# Review of a minibinder against methylated-DNA--protein-cysteine methyltransferase

The target is a bacterial methylated-DNA--protein-cysteine methyltransferase, which repairs DNA by transferring a methyl group from a damaged base to one of its own cysteines.

Target sequence: MYQASLDSPLGPVTVCSDGEAICQVSFDQSGATGKTSCTVLDRALEQLEAYFQGRLQQFDLPLRPRGTAFQQQVWQQLNTIGFGKLASYGDIARAIQNPKGVRAVGMANSRNPLGIIIPCHRVIGSNGTLTGYAGGLDKKVWLLRHEGSWQK

The site combines a loop near the target's N-terminus with neighbouring helices, and the 65-residue binder meets it mainly through its second and third helices.

Starting binder: MPPYRLGRALSPREFRRRIRIMRRVIRREKNGAKRRLLRNMLRFFKKNPRAQWIFRIFLDIARLQ

This is the structural model for those sequences.
Amino acid sequence: MYQASLDSPLGPVTVCSDGEAICQVSFDQSGATGKTSCTVLDRALEQLEAYFQGRLQQFDLPLRPRGTAFQQQVWQQLNTIGFGKLASYGDIARAIQNPKGVRAVGMANSRNPLGIIIPCHRVIGSNGTLTGYAGGLDKKVWLLRHEGSWQK
Amino acid sequence: MPPYRLGRALSPREFRRRIRIMRRVIRREKNGAKRRLLRNMLRFFKKNPRAQWIFRIFLDIARLQ
């Protein structure tokens, strides 16, 4: 496993790779001390920096999040939500052909291991409310304000 | 949906004024998690003074309850 951190407006962001794909993005963890040693990790750090600076809207990285088949189905569907766009939990449930599974979608969304890169912050309640985010609601609000998609 | 862009360089006086405002807001924030986020934003802005959009987002976040 390769690991590196960058400073961001959200604080430290730590990225992990298996050498071929990005496996995890973590908030508020510091102390990544090794040097980067793989191309995909360097690309992820460059793209995250560009995203925070407003120069990048779409990530182009190989991803390997660990999870159940259902979780991976949800996370793949999240990648269809574009920068500056929003979806409801119900929208995602319908898109994966499980329209009654809204609560399970919400749980899978909150377990997203690749925050920012897989855009779970772009999923909100159908009434426009924010319900949860792995790094805290303040980070979710930050990301949405950064993207220009949420005003309340 | 307008992209956030790097702004023109602030004068040293205006930059210092914005830093002072941000520090005052942080001191008054009672919510620990929110205060930590605001502090991280201040630190990033100090390292990236042309990222003027950080100041706008900072004020937006600070006003949230």

On binder helix 2, Leu37, Asn40, Met41 and Phe44 cover the target loop from Ser8 to Gly11. On helix 3, Trp53 rests on target Gln53, Ile57 and Ile61 cover target Val141, Trp142 and His146, and Asp60 forms a salt bridge with target Arg145.

All structures and outcomes here are computed predictions, untested at the bench. Each step mutates the incumbent, the best design so far.

## Step 1: Leu64 to Phe

Changing Leu64 to Phe leaves predicted binding about the same. In the binder's C-terminal loop, leucine lies against target Val141, and the larger ring also reaches target Trp150. The extra contact brings no evident benefit, so Leu64 stays.

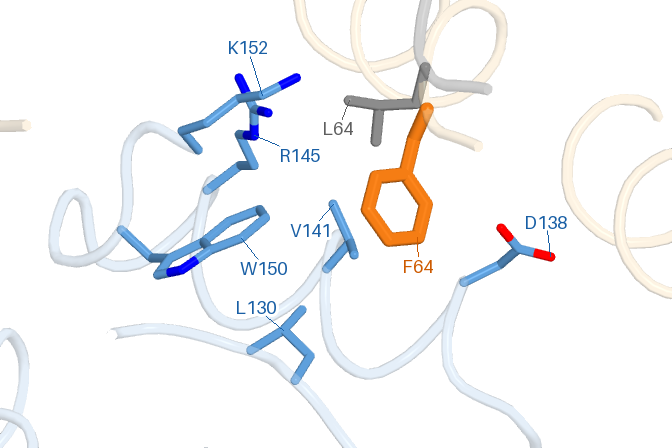
Leu64 to Phe, with the old side chain gray, the new one orange and target residues, including Val141 and Trp150, blue. These views use one predicted model apiece and draw its polar contacts as dashes; the discussion ignores those that don't recur across predictions.

## Step 2: Asn40 to His and Arg56 to Tyr

Together, Asn40 to His and Arg56 to Tyr are inferior by the score and are dropped. Asn40 hydrogen-bonds to the backbone of target Leu10, while Arg56, on helix 3, has no lasting partner on the target. Losing that bond may matter, but the variant cannot be placed reliably, so its contacts are unknown.

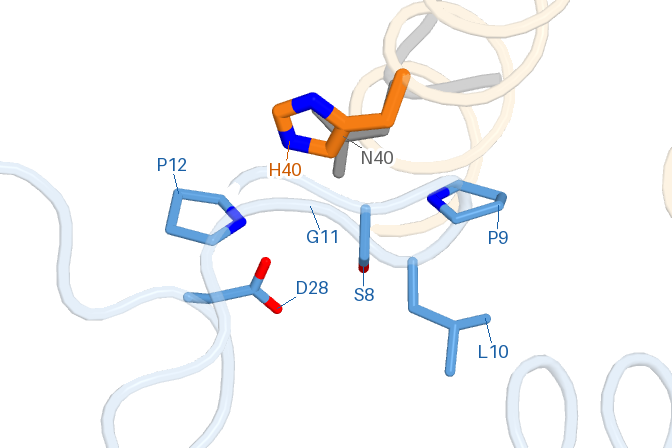
Asn40 to His beside target Pro9, Leu10, Gly11 and Pro12.

## Step 3: Gln52 to Arg and Trp53 to Phe

Mutating Gln52 to Arg and Trp53 to Phe is predicted to weaken binding. Of these helix 3 neighbours, only Trp53 steadily engages the target, at Gln53. A smaller ring might cover that spot less well, though the variant's position is too uncertain to tell. The incumbent stands.

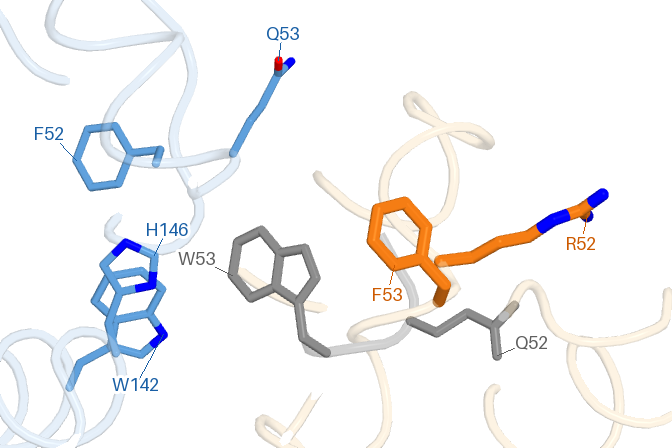
Gln52 to Arg and Trp53 to Phe, overlaid on the earlier pose near target Gln53, Trp142 and His146.

## Step 4: Asn40 to Asp, Arg43 to Lys and Asn48 to Ser

The combination of Asn40 to Asp, Arg43 to Lys and Asn48 to Ser is inferior by the score and is discarded. Arg43 makes no consistent contact, and Asn48 only grazes target Gln53. No dependable complex emerges, but position 40 is a plausible cause: aspartate puts a charge against the target loop and lacks asparagine's hydrogen-bond donor.

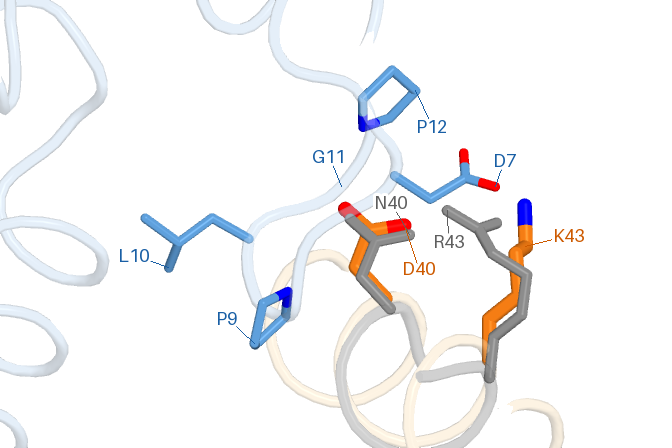
Asn40 to Asp and Arg43 to Lys near target Asp7, Leu10 and Gly11.

## Step 5: Ala33 to Glu, Arg43 to Ala and Ile57 to Val

Binding is predicted to weaken with Ala33 to Glu, Arg43 to Ala and Ile57 to Val, so none is kept. Ala33 brushes target Asp138, which could repel a glutamate. Ile57 lies on target Trp142 and His146, where valine offers less hydrophobic surface. With the variant's placement unresolved, either explanation remains possible.

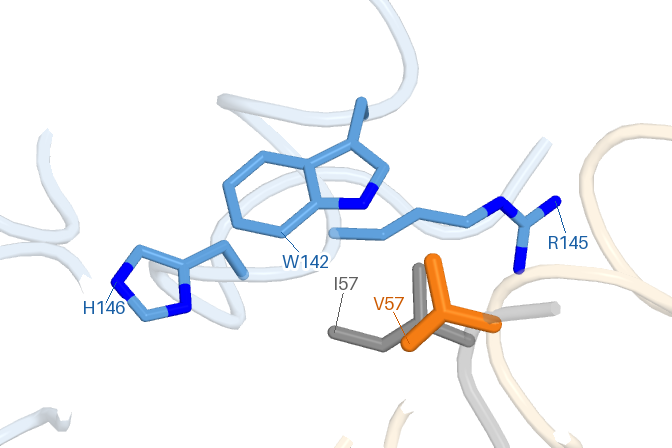
Ile57 to Val with target Trp142, Arg145 and His146.

## Step 6: Lys34 to Met and Asn48 to Asp

Lys34 to Met with Asn48 to Asp is inferior by the score, leaving the incumbent in place. Lys34, on helix 2, leans on target Asp138 and makes a backbone hydrogen bond with it. Methionine removes a positive charge near that acid, which may hurt, but the new contacts are uncertain and Asp48 could also contribute.

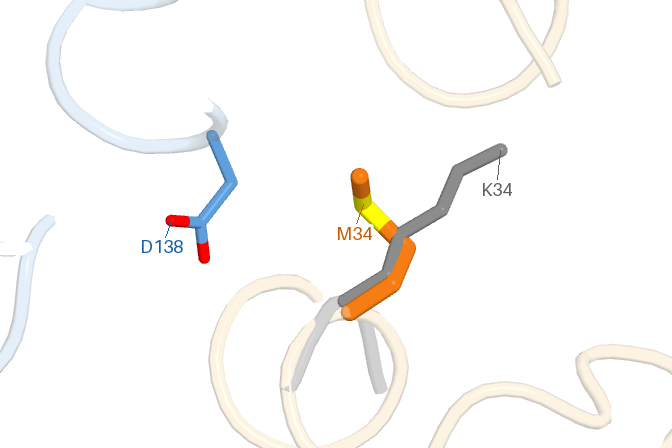
Lys34 to Met next to target Asp138.

## Step 7: Ala9 to Lys and Asn40 to Tyr

With Ala9 to Lys and Asn40 to Tyr, the design is roughly level by the score. Binder loop position 9 stays out of the interface. Tyr40 gives up the backbone bond to target Leu10, but lies along the target loop as far as Pro12 and hydrogen-bonds to target Gln29. Gains and losses here and elsewhere appear to cancel, and neither mutation is adopted.

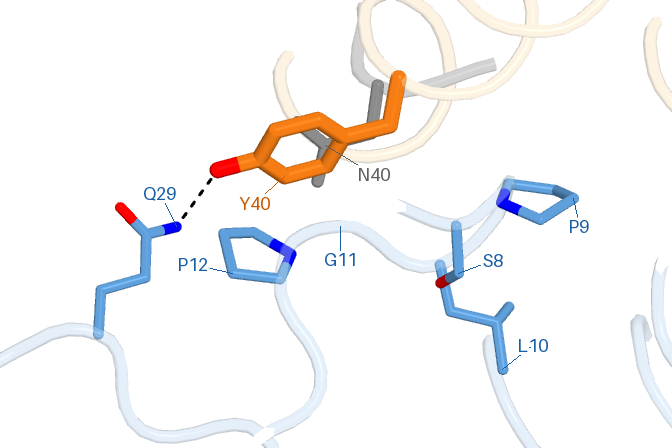
Asn40 to Tyr with target Leu10, Gly11, Pro12 and Gln29.

## Step 8: Leu37 to Glu and Ile57 to Val

Pairing Leu37 to Glu with Ile57 to Val is predicted to weaken binding, and both are set aside. Leu37 sits against target Leu10 and Asp138, so a glutamate would face a hydrophobic side chain and a like charge. That mismatch is only inferred, since no clear binding mode emerges and the shorter residue at 57 may share the blame.

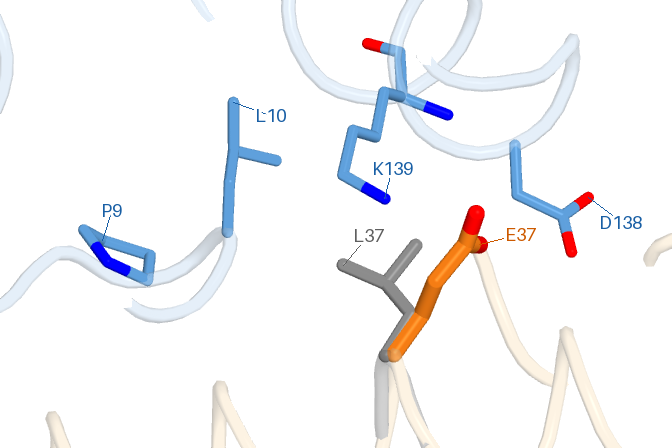
Leu37 to Glu, overlaid on the earlier pose near target Leu10, Asp138 and Lys139.

## Step 9: Asn40 to His, Asn48 to His and Arg56 to Tyr

The variant carrying Asn40 to His, Asn48 to His and Arg56 to Tyr is superior by the score and becomes the incumbent. His48, in the loop after helix 2, turns a marginal contact with target Gln53 into a hydrogen bond. His40 still covers target Leu10 and Gly11 without the backbone bond, and Tyr56 finds no stable partner. Binder Phe44 now also reaches target Phe52 and Gln53, and Ile57 reaches target Arg145, while Lys34 loosens from target Asp138.

Only His48 distinguishes this variant from step 2, so it makes the difference in this background, plausibly by securing the edge of the interface.

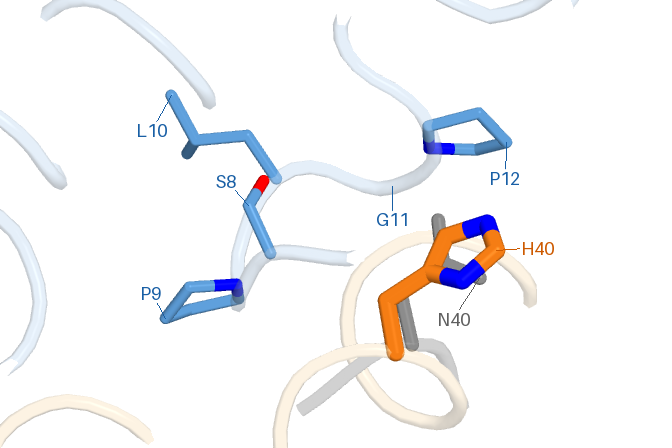
Asn40 to His against the target stretch from Ser8 to Pro12.

## Step 10: Lys34 to Gln and His48 to Asn

Lys34 to Gln and His48 to Asn are predicted to weaken binding sharply, and are rejected. In the incumbent, Lys34 hardly meets target Asp138, whereas His48 hydrogen-bonds to target Gln53. The variant has no trustworthy placement, but steps 2 and 9 point to the lost histidine as the likelier cause.

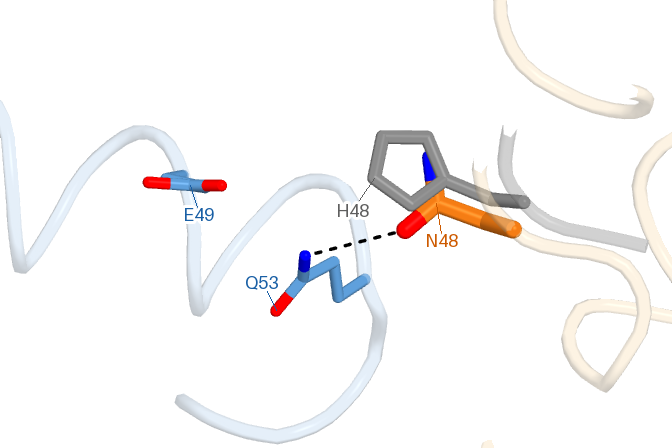
His48 to Asn near target Glu49 and Gln53.

## Step 11: Ile61 to Val

On its own, Ile61 to Val is inferior by the score. This helix 3 isoleucine rests on target Val141, and with one carbon fewer the binder no longer settles convincingly. The hydrophobic contact seems to need the longer side chain, so Ile61 remains.

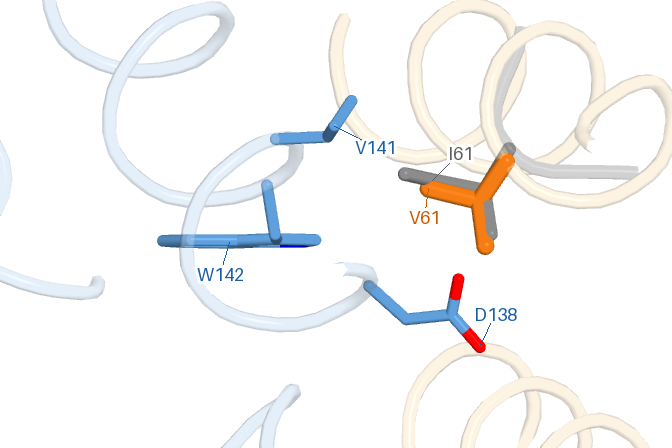
Ile61 to Val with target Asp138, Val141 and Trp142.

## Step 12: Leu6 to Phe and Ile61 to Val

Combining Leu6 to Phe with Ile61 to Val is predicted to weaken binding, and neither carries forward. Leu6, in the binder's N-terminal loop, touches target Arg55. The new contacts cannot be read with confidence; phenylalanine does not make up for Val61, and its own effect is unknown.

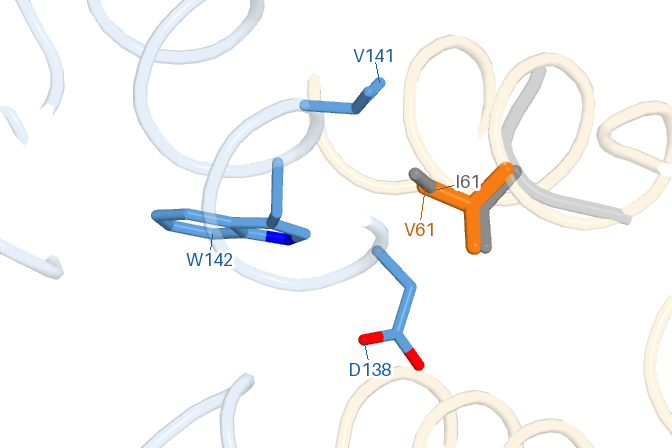
Ile61 to Val in the double mutant, beside target Asp138, Val141 and Trp142.

## Step 13: Met41 to Gln and Ile54 to Leu

Met41 to Gln and Ile54 to Leu are predicted to strengthen binding greatly, and both join the incumbent. On helix 2, Gln41 meets target Pro9 and Trp142 just as methionine does. On helix 3, Ile54 touches the same pair, while Leu54 keeps only Trp142. These contacts do not explain so large a gain, and neither mutation can be credited alone.

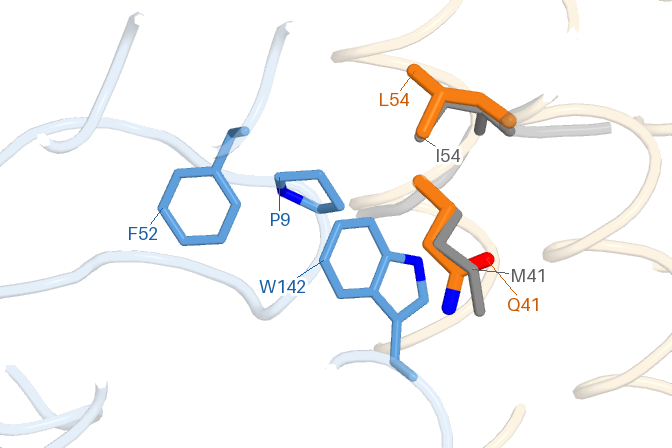
Met41 to Gln and Ile54 to Leu around target Pro9, Phe52 and Trp142.

## Step 14: Pro2 to Ile and Asp60 to Ser

The design with Pro2 to Ile and Asp60 to Ser is far inferior by the score and is abandoned. Pro2 has no regular target contact here, but Asp60 pairs with target Arg145. Neutral serine cannot form that salt bridge, making it the more probable cause, although the variant's geometry is uncertain.

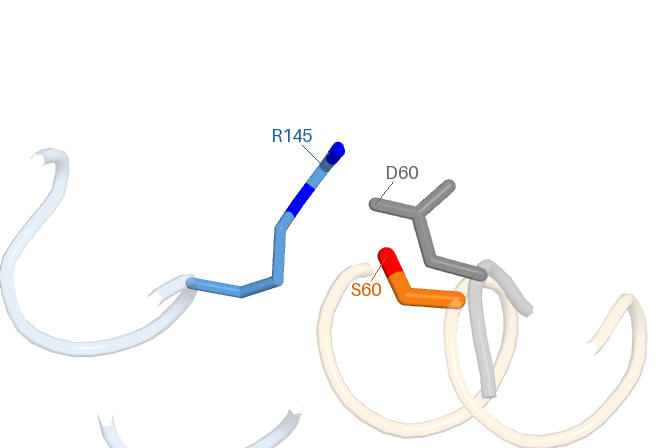
Asp60 to Ser, overlaid on the earlier pose beside target Arg145.

## Step 15: Gln41 to Met and Ile57 to Leu

Predicted binding weakens markedly with Gln41 to Met and Ile57 to Leu, so the incumbent holds. Gln41 and Ile57 both touch target Trp142, and Ile57 also spans target Arg145 and His146. Leucine's different branching may fit poorly, or the glutamine may be missed. No reliable structure helps to separate the two.

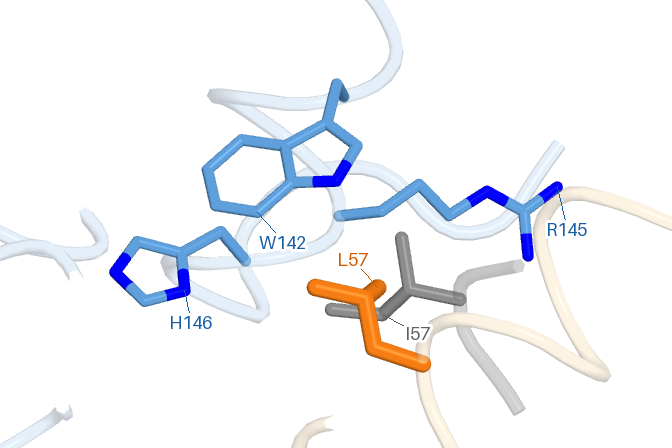
Ile57 to Leu with target Trp142, Arg145 and His146.

## Step 16: Tyr4 to Gln

Tyr4 to Gln is superior by the score and is kept. In the N-terminal loop, tyrosine lies on target Phe83, whereas glutamine has no persistent contact. Meanwhile binder Arg5 gains a hydrogen bond to the backbone of target His146, and His48 reaches target Glu49. Removing the bulky ring may let the loop settle more favorably.

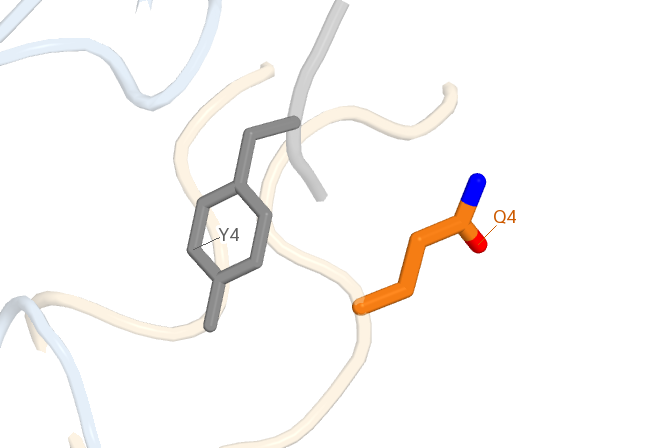
Tyr4 to Gln, with the old binder overlaid on the new pose and no target residue close enough to draw.

## Step 17: Pro3 to Ser and Glu29 to Ile

Pro3 to Ser and Glu29 to Ile are predicted to strengthen binding, giving a new incumbent. Ser3 hydrogen-bonds to target Gln57, which proline's side chain cannot do, while loop position 29 remains outside the interface. Binder Lys34 gains a salt bridge with target Asp138, which Ile61 now also touches; His40 loses target Leu10, and His48 loses target Glu49. The new polar contacts may explain the gain, but an indirect effect of Ile29 cannot be excluded.

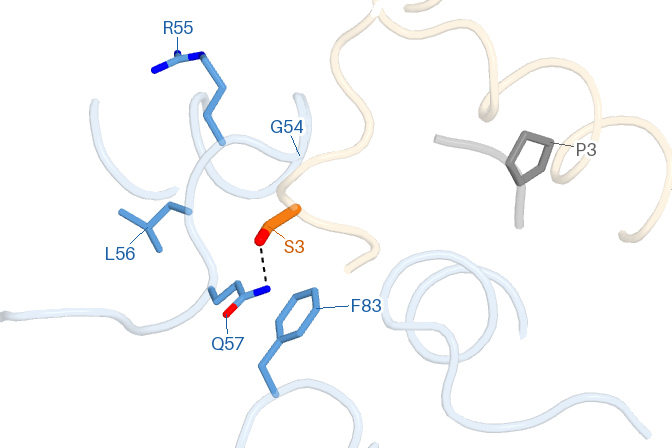
Pro3 to Ser, with the old binder overlaid on the new pose near target Arg55, Gln57 and Phe83.

## Step 18: Gln52 to Arg and Trp53 to Phe

In this background, Gln52 to Arg with Trp53 to Phe is far inferior by the score and is not retained. Binder Trp53 spans target Gln53, Gly54 and His146 and hydrogen-bonds to that histidine. Phe53, smaller and lacking the ring NH, touches only target Trp142. Arg52 bonds to the backbone of target His146, but the binder shifts: Leu6 leaves target Arg55, and Lys34 and Ile61 leave target Asp138. Alongside step 3, this suggests that tryptophan helps set the orientation, though the two mutations are never separated.

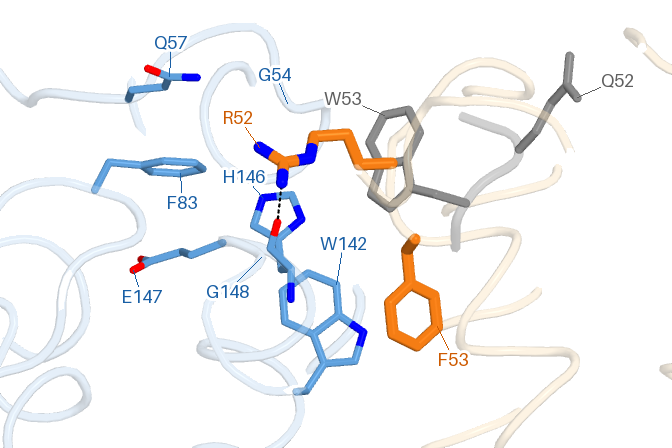
Gln52 to Arg and Trp53 to Phe near target Gly54, Trp142 and His146.

## The resulting design and what the target favors

The best design is the one from step 17, far superior to the start by the score and with a confidently predicted interface. It carries Pro3 to Ser, Tyr4 to Gln, Glu29 to Ile, Asn40 to His, Met41 to Gln, Asn48 to His, Ile54 to Leu and Arg56 to Tyr.

Final binder: MPSQRLGRALSPREFRRRIRIMRRVIRRIKNGAKRRLLRHQLRFFKKHPRAQWLFYIFLDIARLQ

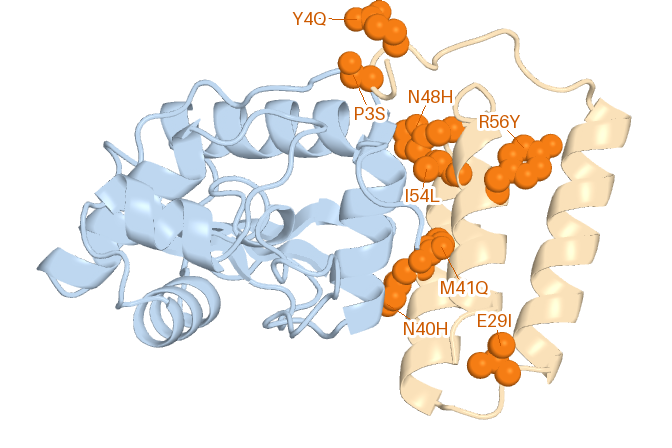
The whole final complex, with the target pale blue, the binder pale orange and side chains that differ from the start as orange spheres.

The predictions favor a closely fitted, mostly hydrophobic centre over target Pro9, Leu10, Val141 and Trp142. The binder supplies it through Leu37, Phe44, Ile57 and Ile61, with Gln41 and Leu54 favored as a pair. Beside it, they favor tryptophan at binder position 53, able both to cover and to hydrogen-bond with target His146, and histidine at 48 facing target Gln53. Position 40 can accommodate asparagine, histidine or tyrosine, depending on the accompanying mutations.

At the rim, the predictions favor complementary polar residues: binder Asp60 for target Arg145, Lys34 for target Asp138 and Ser3 for target Gln57, with glutamine preferred to tyrosine at position 4. The clearest change to avoid is shortening Ile61. On the less direct evidence of combined mutations, the predictions also disfavor replacing Ile57 or Trp53, removing the charge of Asp60, and placing acidic side chains near target Asp138 or against the target's Pro9 loop.